Client: The target is a bacterial NIF system FeS cluster assembly NifU N-terminal domain-containing protein.

Target sequence: MDLEVLKIASNTENHKIIDNHTHISKQKNPLCGDEMEITLKVKNEKIVDFGYRCKSCVYCQAAVSLLSRKSINKPITKIKELISLALPFFEKNNDPFQKEWSVFNKLFDIKNVSRKECLILPFRTLSKALKL

Starting minibinder: SRVARIRRAFEQIVRDSGGEVARRGTREEREDAALMVEYAFIVIDRRAGTAEGRRVLARLLRILAYQFARVSPRFARLTRRLARAVQ

Backbone model:
């Protein structure tokens, strides 16, 4: 396990539930029972606030912490693009994320294939919350 | 000091229950536990003096408790208790 995973996971900035959320989803990892809840505030087709709560391993915590920070102030069209790259990462090409998404290469790496369900759970939950 | 009390409490948890992780964990689990425990001590020493830092520490302690609950229920229970106490 990389020390950077721990640094990312310990960032608590968006570890919260948004009381007057516009979007919400709760999902479980079917293999290990990890739980993820995401609440969003969406205005003018843009995520303006992101909150998460979870019971999960360190990789899931890192993934949702980073996803929350990178999703705020992004149009939903960009989030759809990111999700479309993340969900198949371990099953298709392992091409590195580019540009603004390159920070996810710290987590989405073939060396972490044993953690793929943990890494994917936040992206699946976000996709469901946005009905994508 | 508060930092010193927190540090001693976590040291005691590691002494009381760390052996179960060493005996029952896979090689990967033992290596991960060692790294996460070391990082927790760094966070205690550098961040636990402020309320914000204790929130970060509490989050990290809860991750530790969840991650190793199957390997050491005792470690998980004691670590979760500390997480509540530092918040």
């Amino acid at each position: 396990m990389d020390l950077e995973v721990l640094k990312i996971a310990s960032n608590t900035e968006n570890h919260k539930i948004i009381d007057n959320h516009t979007h919400i989803s709760k999902q479980k990892n079917p293999l290990c029972g990890d739980e993820m809840e995401i609440t969003l505030k969406v205005k003018n087709e843009k995520i303006v606030d992101f909150g998460y709560r979870c019971k999960s391993c360190v990789y899931c915590q890192a993934a949702v912490s980073l996803l929350s920070r990178k999703s705020i102030n992004k149009p939903i069209t960009k989030i759809k693009e990111l999700i479309s790259l993340a969900l198949p990462f371990f099953e298709k090409n392992n091409d590195p994320f580019q540009k603004e998404w390159s920070v996810f290469n710290k987590l989405f790496d073939i060396k972490n294939v044993s953690r793929k369900e943990c890494l994917i759970l936040p992206f699946r939950t976000l996709s469901k919350a946005l009905k994508l | 000091s508060r930092v010193a009390r927190i540090r001693r409490a976590f040291e005691q948890i590691v002494r009381d229950s760390g052996g179960e992780v060493a005996r029952r964990g896979t090689r990967e689990e033992r290596e991960d536990a060692a790294l996460m425990v070391e990082y927790a001590f760094i966070v205690i020493d550098r961040r636990a003096g402020t309320a914000e830092g204790r929130r970060v520490l509490a989050r990290l302690l809860r991750i530790l408790a969840y991650q190793f609950a199957r390997v050491s229920p005792r470690f998980a229970r004691l670590t979760r208790r500390l997480a509540r106490a530092v918040q």

Consultant: All structures and binding effects discussed here are computed, not measured.

Client: Binder Asp32, in helix 2, touches target Met1, hydrogen-bonds to its backbone and forms a salt bridge with target Arg115. Would D32E bind any differently?

Consultant: Yes, much more strongly in the prediction, so it carries forward. Glu32 keeps the Met1 contact and salt bridge but drops the hydrogen bond. Binder Glu28 also leaves target Arg115, and binder Tyr66 leaves target Cys57. The longer acid may reach Arg115 more comfortably, though the contacts alone don't explain the gain.

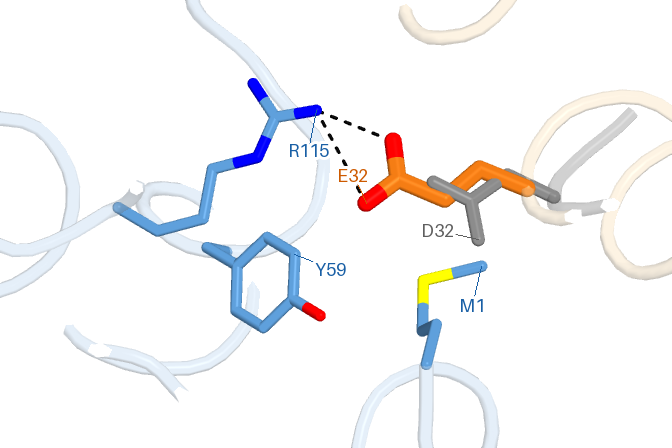
D32E beside target Met1 and Arg115, with the old side chain gray, the new one orange and target residues blue. In every panel, a dashed line is a polar contact in that particular model; the description keeps to bonds found in a majority of the models.

Client: Binder Glu52, in helix 3, has no lasting target contact. Is E52P a gain or a loss?

Consultant: A predicted loss. Pro52 makes no steady contact either, and a hydrogen bond from binder Tyr39 to target Ser10 disappears. Proline may alter the local backbone.

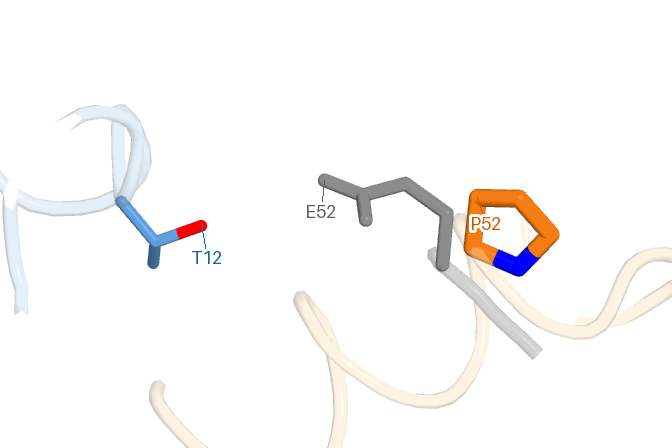
E52P with target Thr12.

Client: Binder Tyr66, in helix 3, hydrogen-bonds to target Asp34 and rests against Asp34, Lys55 and Ser56. Does Y66H raise, lower or preserve binding?

Consultant: It lowers predicted binding sharply. His66 keeps the hydrogen bond but stops packing against Asp34, and binder Val56 loses target Ser10. The smaller ring probably fills the site less well.

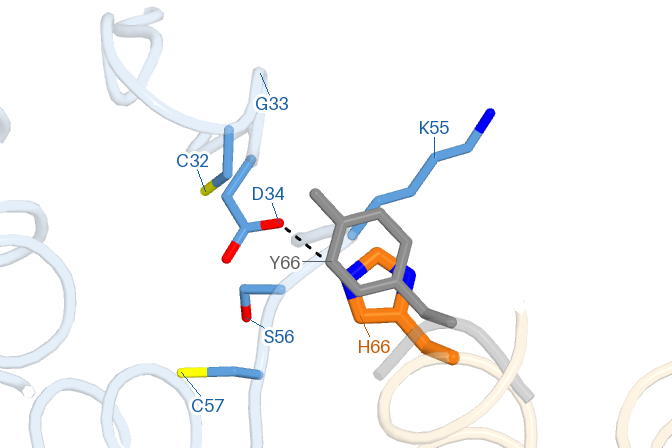
Y66H near target Asp34, Lys55 and Ser56.

Client: Binder Gln67, in helix 3, touches target Cys57 and hydrogen-bonds to the Val58 backbone. Would Q67I make a difference?

Consultant: Yes, modelled binding is far weaker, with no reliable bound arrangement. Isoleucine's side chain cannot make that hydrogen bond, a likely cause.

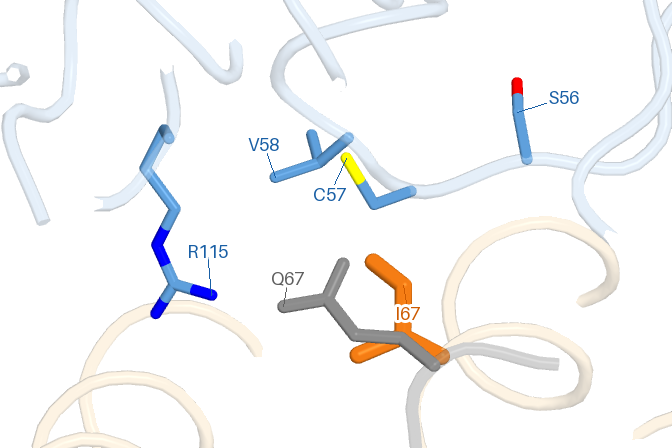
Q67I near target Cys57 and Val58.

Client: Binder Glu32 pairs with target Arg115, and binder Tyr66 with target Asp34. Do E32S and Y66F together help or hurt?

Consultant: They are predicted to hurt badly, leaving the binder's placement uncertain. Serine lacks the charge and phenylalanine the hydroxyl those pairings use, but neither change can be blamed alone.

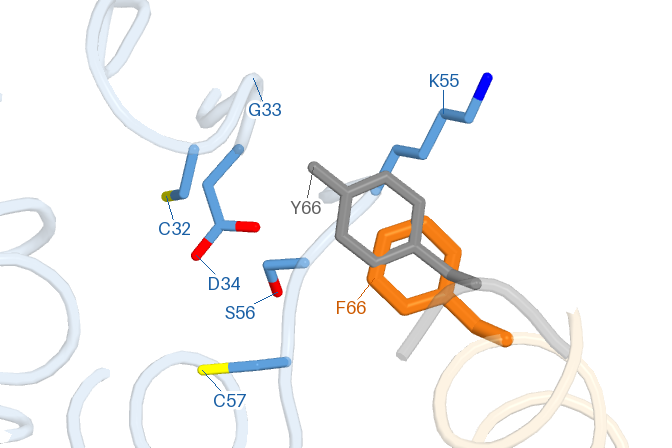
Y66F beside target Asp34, Lys55 and Ser56.

Client: Binder Met36, in helix 2, lies against target Met1 and Val58, while binder Gln67 bonds to the Val58 backbone. What does M36I with Q67W do to binding?

Consultant: It greatly lowers computed binding, and no convincing complex emerges. Branched isoleucine may fit poorly, or tryptophan may crowd the backbone site; their effects can't be separated.

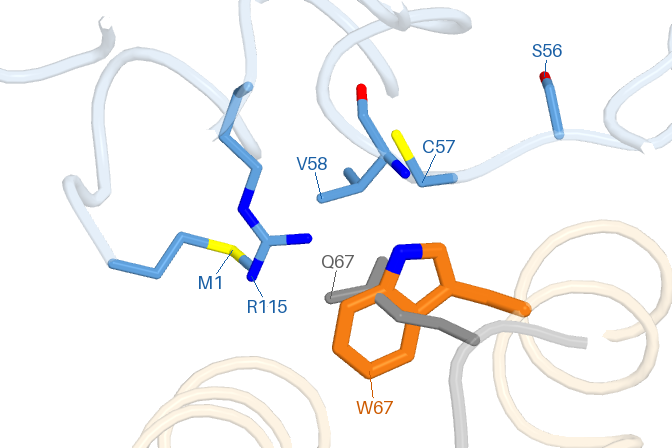
Q67W near target Cys57 and Val58.

Client: Would E32Y, replacing the binder glutamate against target Met1 and Arg115, bind any differently?

Consultant: Yes, far more weakly by prediction, with no dependable docking. Tyrosine is bulky and, like serine, uncharged, suggesting that the salt bridge matters.

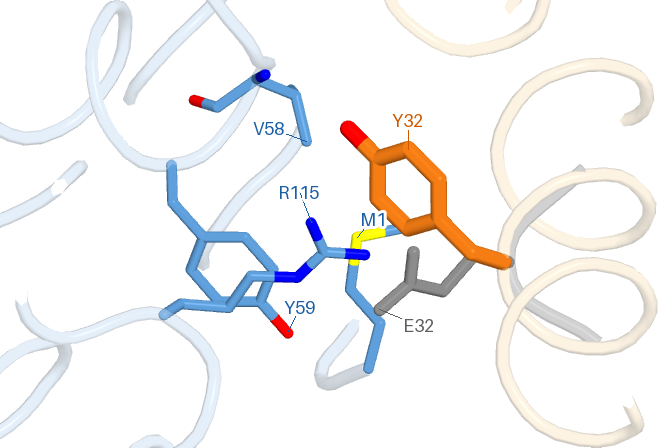
E32Y laid onto the earlier design's pose, near target Met1 and Arg115.

Client: Binder Val43, in helix 2, has no stable target contact, and Val56, in helix 3, touches target Ser10. Is V43L with V56S a gain or a loss?

Consultant: A predicted gain, so both join D32E in the best design so far. Ser56 stays against Ser10 and adds a hydrogen bond to its backbone, while Leu43 only grazes Ser10. Binder Leu35 gains target Leu3, and binder Tyr39 loses its bond to Ser10. The new hydrogen bond may help, but neither change is tested alone.

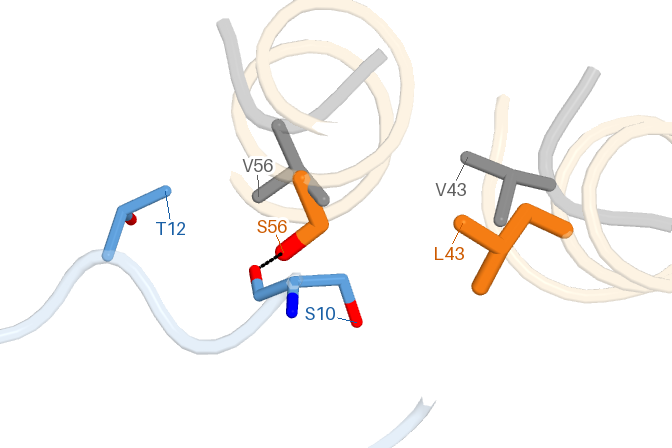
V56S and V43L with target Ser10 and Thr12.

Client: Binder Leu35, in helix 2, nestles against target Met1, Leu3 and Leu6. Does L35V raise, lower or preserve binding?

Consultant: It roughly preserves predicted binding, and Leu35 stays. The shorter valine only brushes those residues, so close packing here seems dispensable.

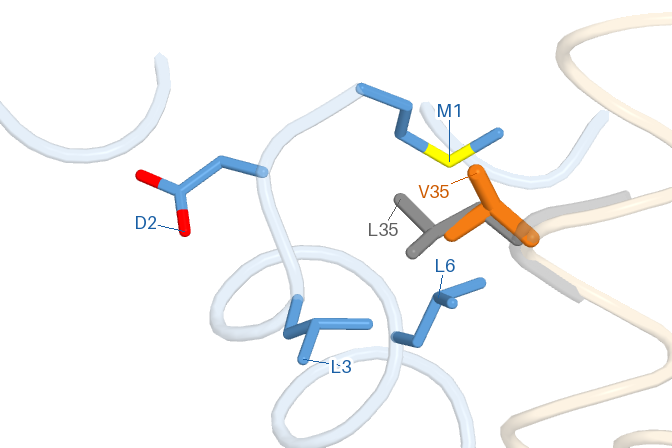
L35V beside target Met1, Leu3 and Leu6.

Client: Would Y66D, replacing the binder ring against target Asp34, Lys55 and Ser56, alter binding?

Consultant: Yes, it is expected to be far weaker, and the complex is poorly defined. Aspartate gives up the ring's packing and may repel Asp34.

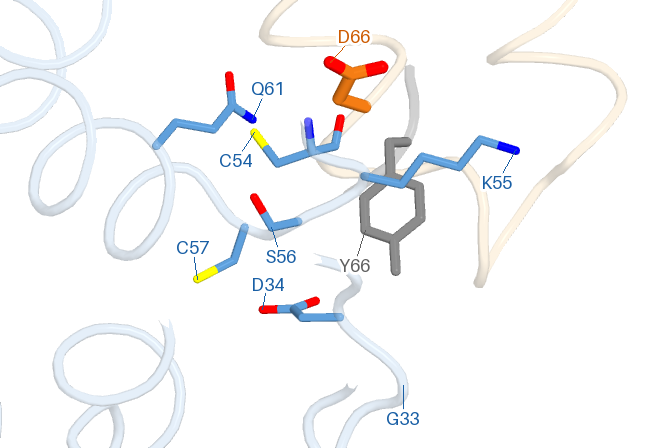
Y66D near target Asp34, Lys55 and Ser56.

Client: Binder Met36 now contacts target Met1, Leu6 and Val58. Is M36W a gain or a loss?

Consultant: A large predicted loss, without a trustworthy binding position. This hydrophobic patch probably accommodates flexible methionine better than a broad, rigid ring.

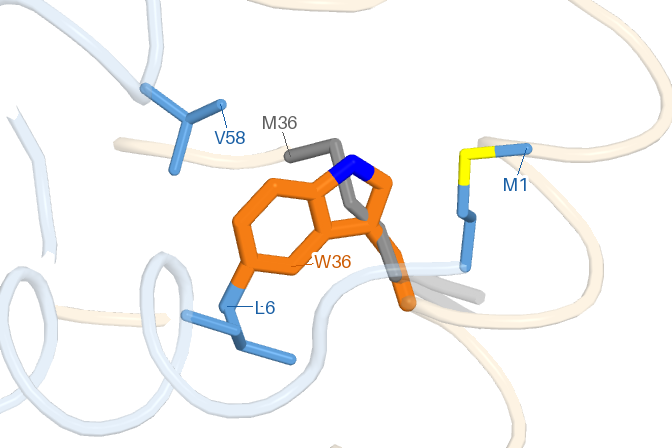
M36W among target Met1, Leu6 and Val58.

Client: Binder Ile63, in helix 3, sits against target Val58 and Gln61. How does I63Y affect binding?

Consultant: It lowers modelled binding steeply. The binder has no clear placement, perhaps because tyrosine is too large for that space.

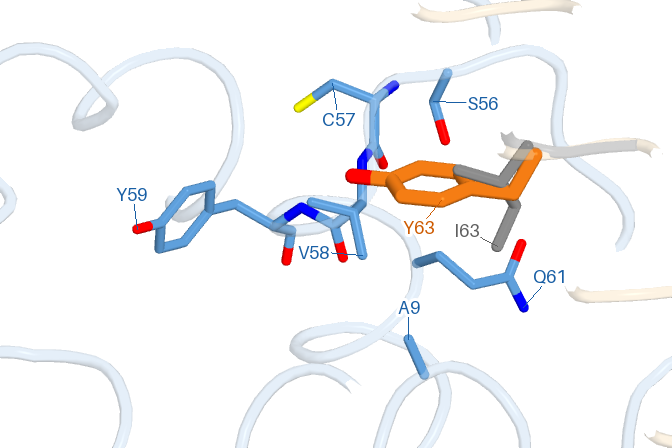
I63Y laid onto the earlier design's pose, near target Val58 and Gln61.

Client: Binder Arg59, in helix 3, touches target Thr12, His15 and Gln61, hydrogen-bonding to His15. Would R59F bind any differently?

Consultant: Yes, more weakly in the prediction. Phe59 keeps those neighbours without the hydrogen bond. Packing is also lost between binder Ser56 and target Ser10, and between binder Tyr66 and target Asp34. This polar patch seems to prefer a hydrogen-bonding partner.

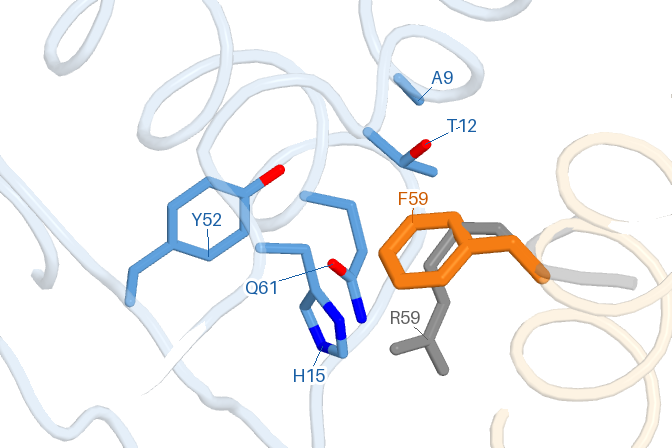
R59F beside target Thr12, His15 and Gln61.

Client: Binder Ser56 touches target Ser10 and bonds to its backbone. Does S56F help or hurt?

Consultant: It hurts predicted binding severely. Phe56 leaves Ser10 for target Asn11, although binder Tyr66 gains a hydrogen bond to the backbone of target Lys55. Since valine and serine both fit here, bulk is the likely problem.

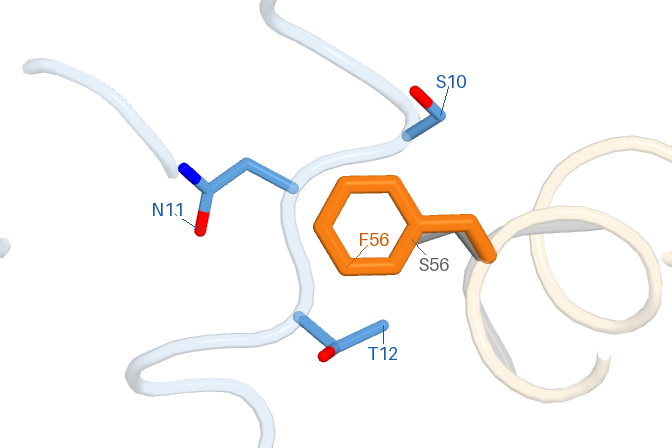
S56F near target Ser10 and Asn11.

Client: Binder Tyr66 still meets target Asp34, Lys55 and Ser56. Does Y66R raise, lower or preserve binding?

Consultant: It lowers computed binding drastically, and no credible bound structure results. Arginine could in principle pair with Asp34, so tyrosine's shape apparently matters more than an opposite charge.

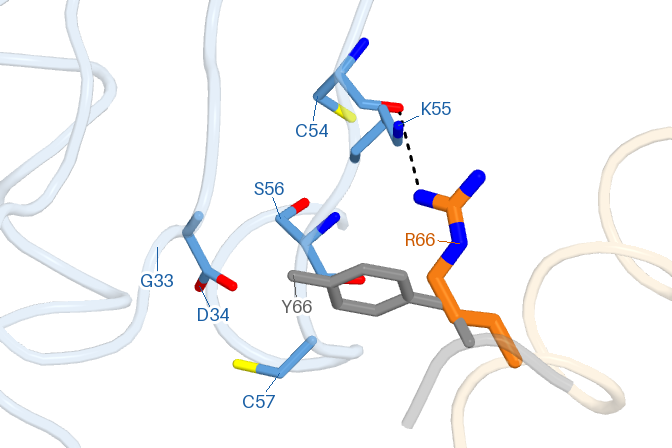
Y66R near target Asp34, Lys55 and Ser56.

Client: Would R59H, replacing the binder arginine that bonds to target His15 and touches Thr12 and Gln61, bind any differently?

Consultant: Yes, more strongly by prediction, and the change is kept. His59 rests against Thr12 and His15 and hydrogen-bonds to Gln61. Its compact ring may suit this patch by combining packing with the polarity phenylalanine lacks.

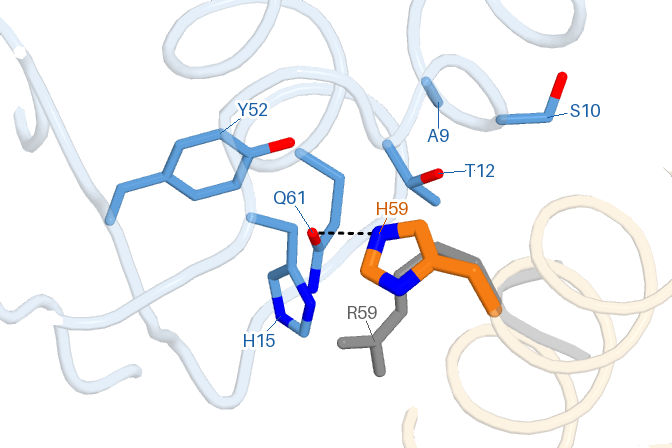
R59H beside target Thr12, His15 and Gln61.

Client: Which design is best overall?

Consultant: The one carrying D32E, V43L, V56S and R59H. Its predicted binding is far better than the starting design's, and its interface is modelled with confidence.

Its sequence: SRVARIRRAFEQIVRDSGGEVARRGTREEREEAALMVEYAFILIDRRAGTAEGRRSLAHLLRILAYQFARVSPRFARLTRRLARAVQ

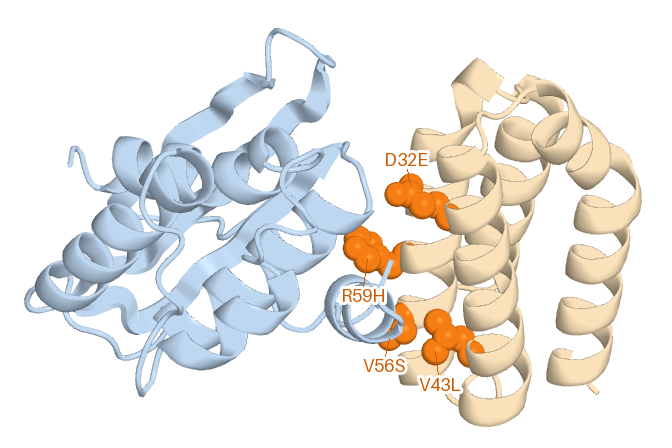
The final complex, with the target pale blue, the binder pale orange and side chains that differ from the start as orange spheres.

Client: What does this target want from a binder?

Consultant: On binder helix 2, the predictions favor acids facing target Arg115: Glu28, and glutamate over aspartate at 32. Binder Leu35, Met36 and Tyr39 cover the hydrophobic surface formed by target Met1, Leu3, Leu6 and Val58. Position 35 tolerates valine, while 36 does best with methionine.

On binder helix 3, they favor a small residue at 56, with serine able to bond to the backbone of target Ser10, and histidine at 59, bonding to target Gln61. Binder Ile63 supplies compact packing against target Val58, binder Tyr66 a ring and hydroxyl beside target Asp34, and binder Gln67 an amide for the Val58 backbone.

They disfavor large aromatics at binder positions 32, 36, 56 and 63, a nonpolar ring at 59, proline at 52, and every replacement tried for Tyr66 or Gln67.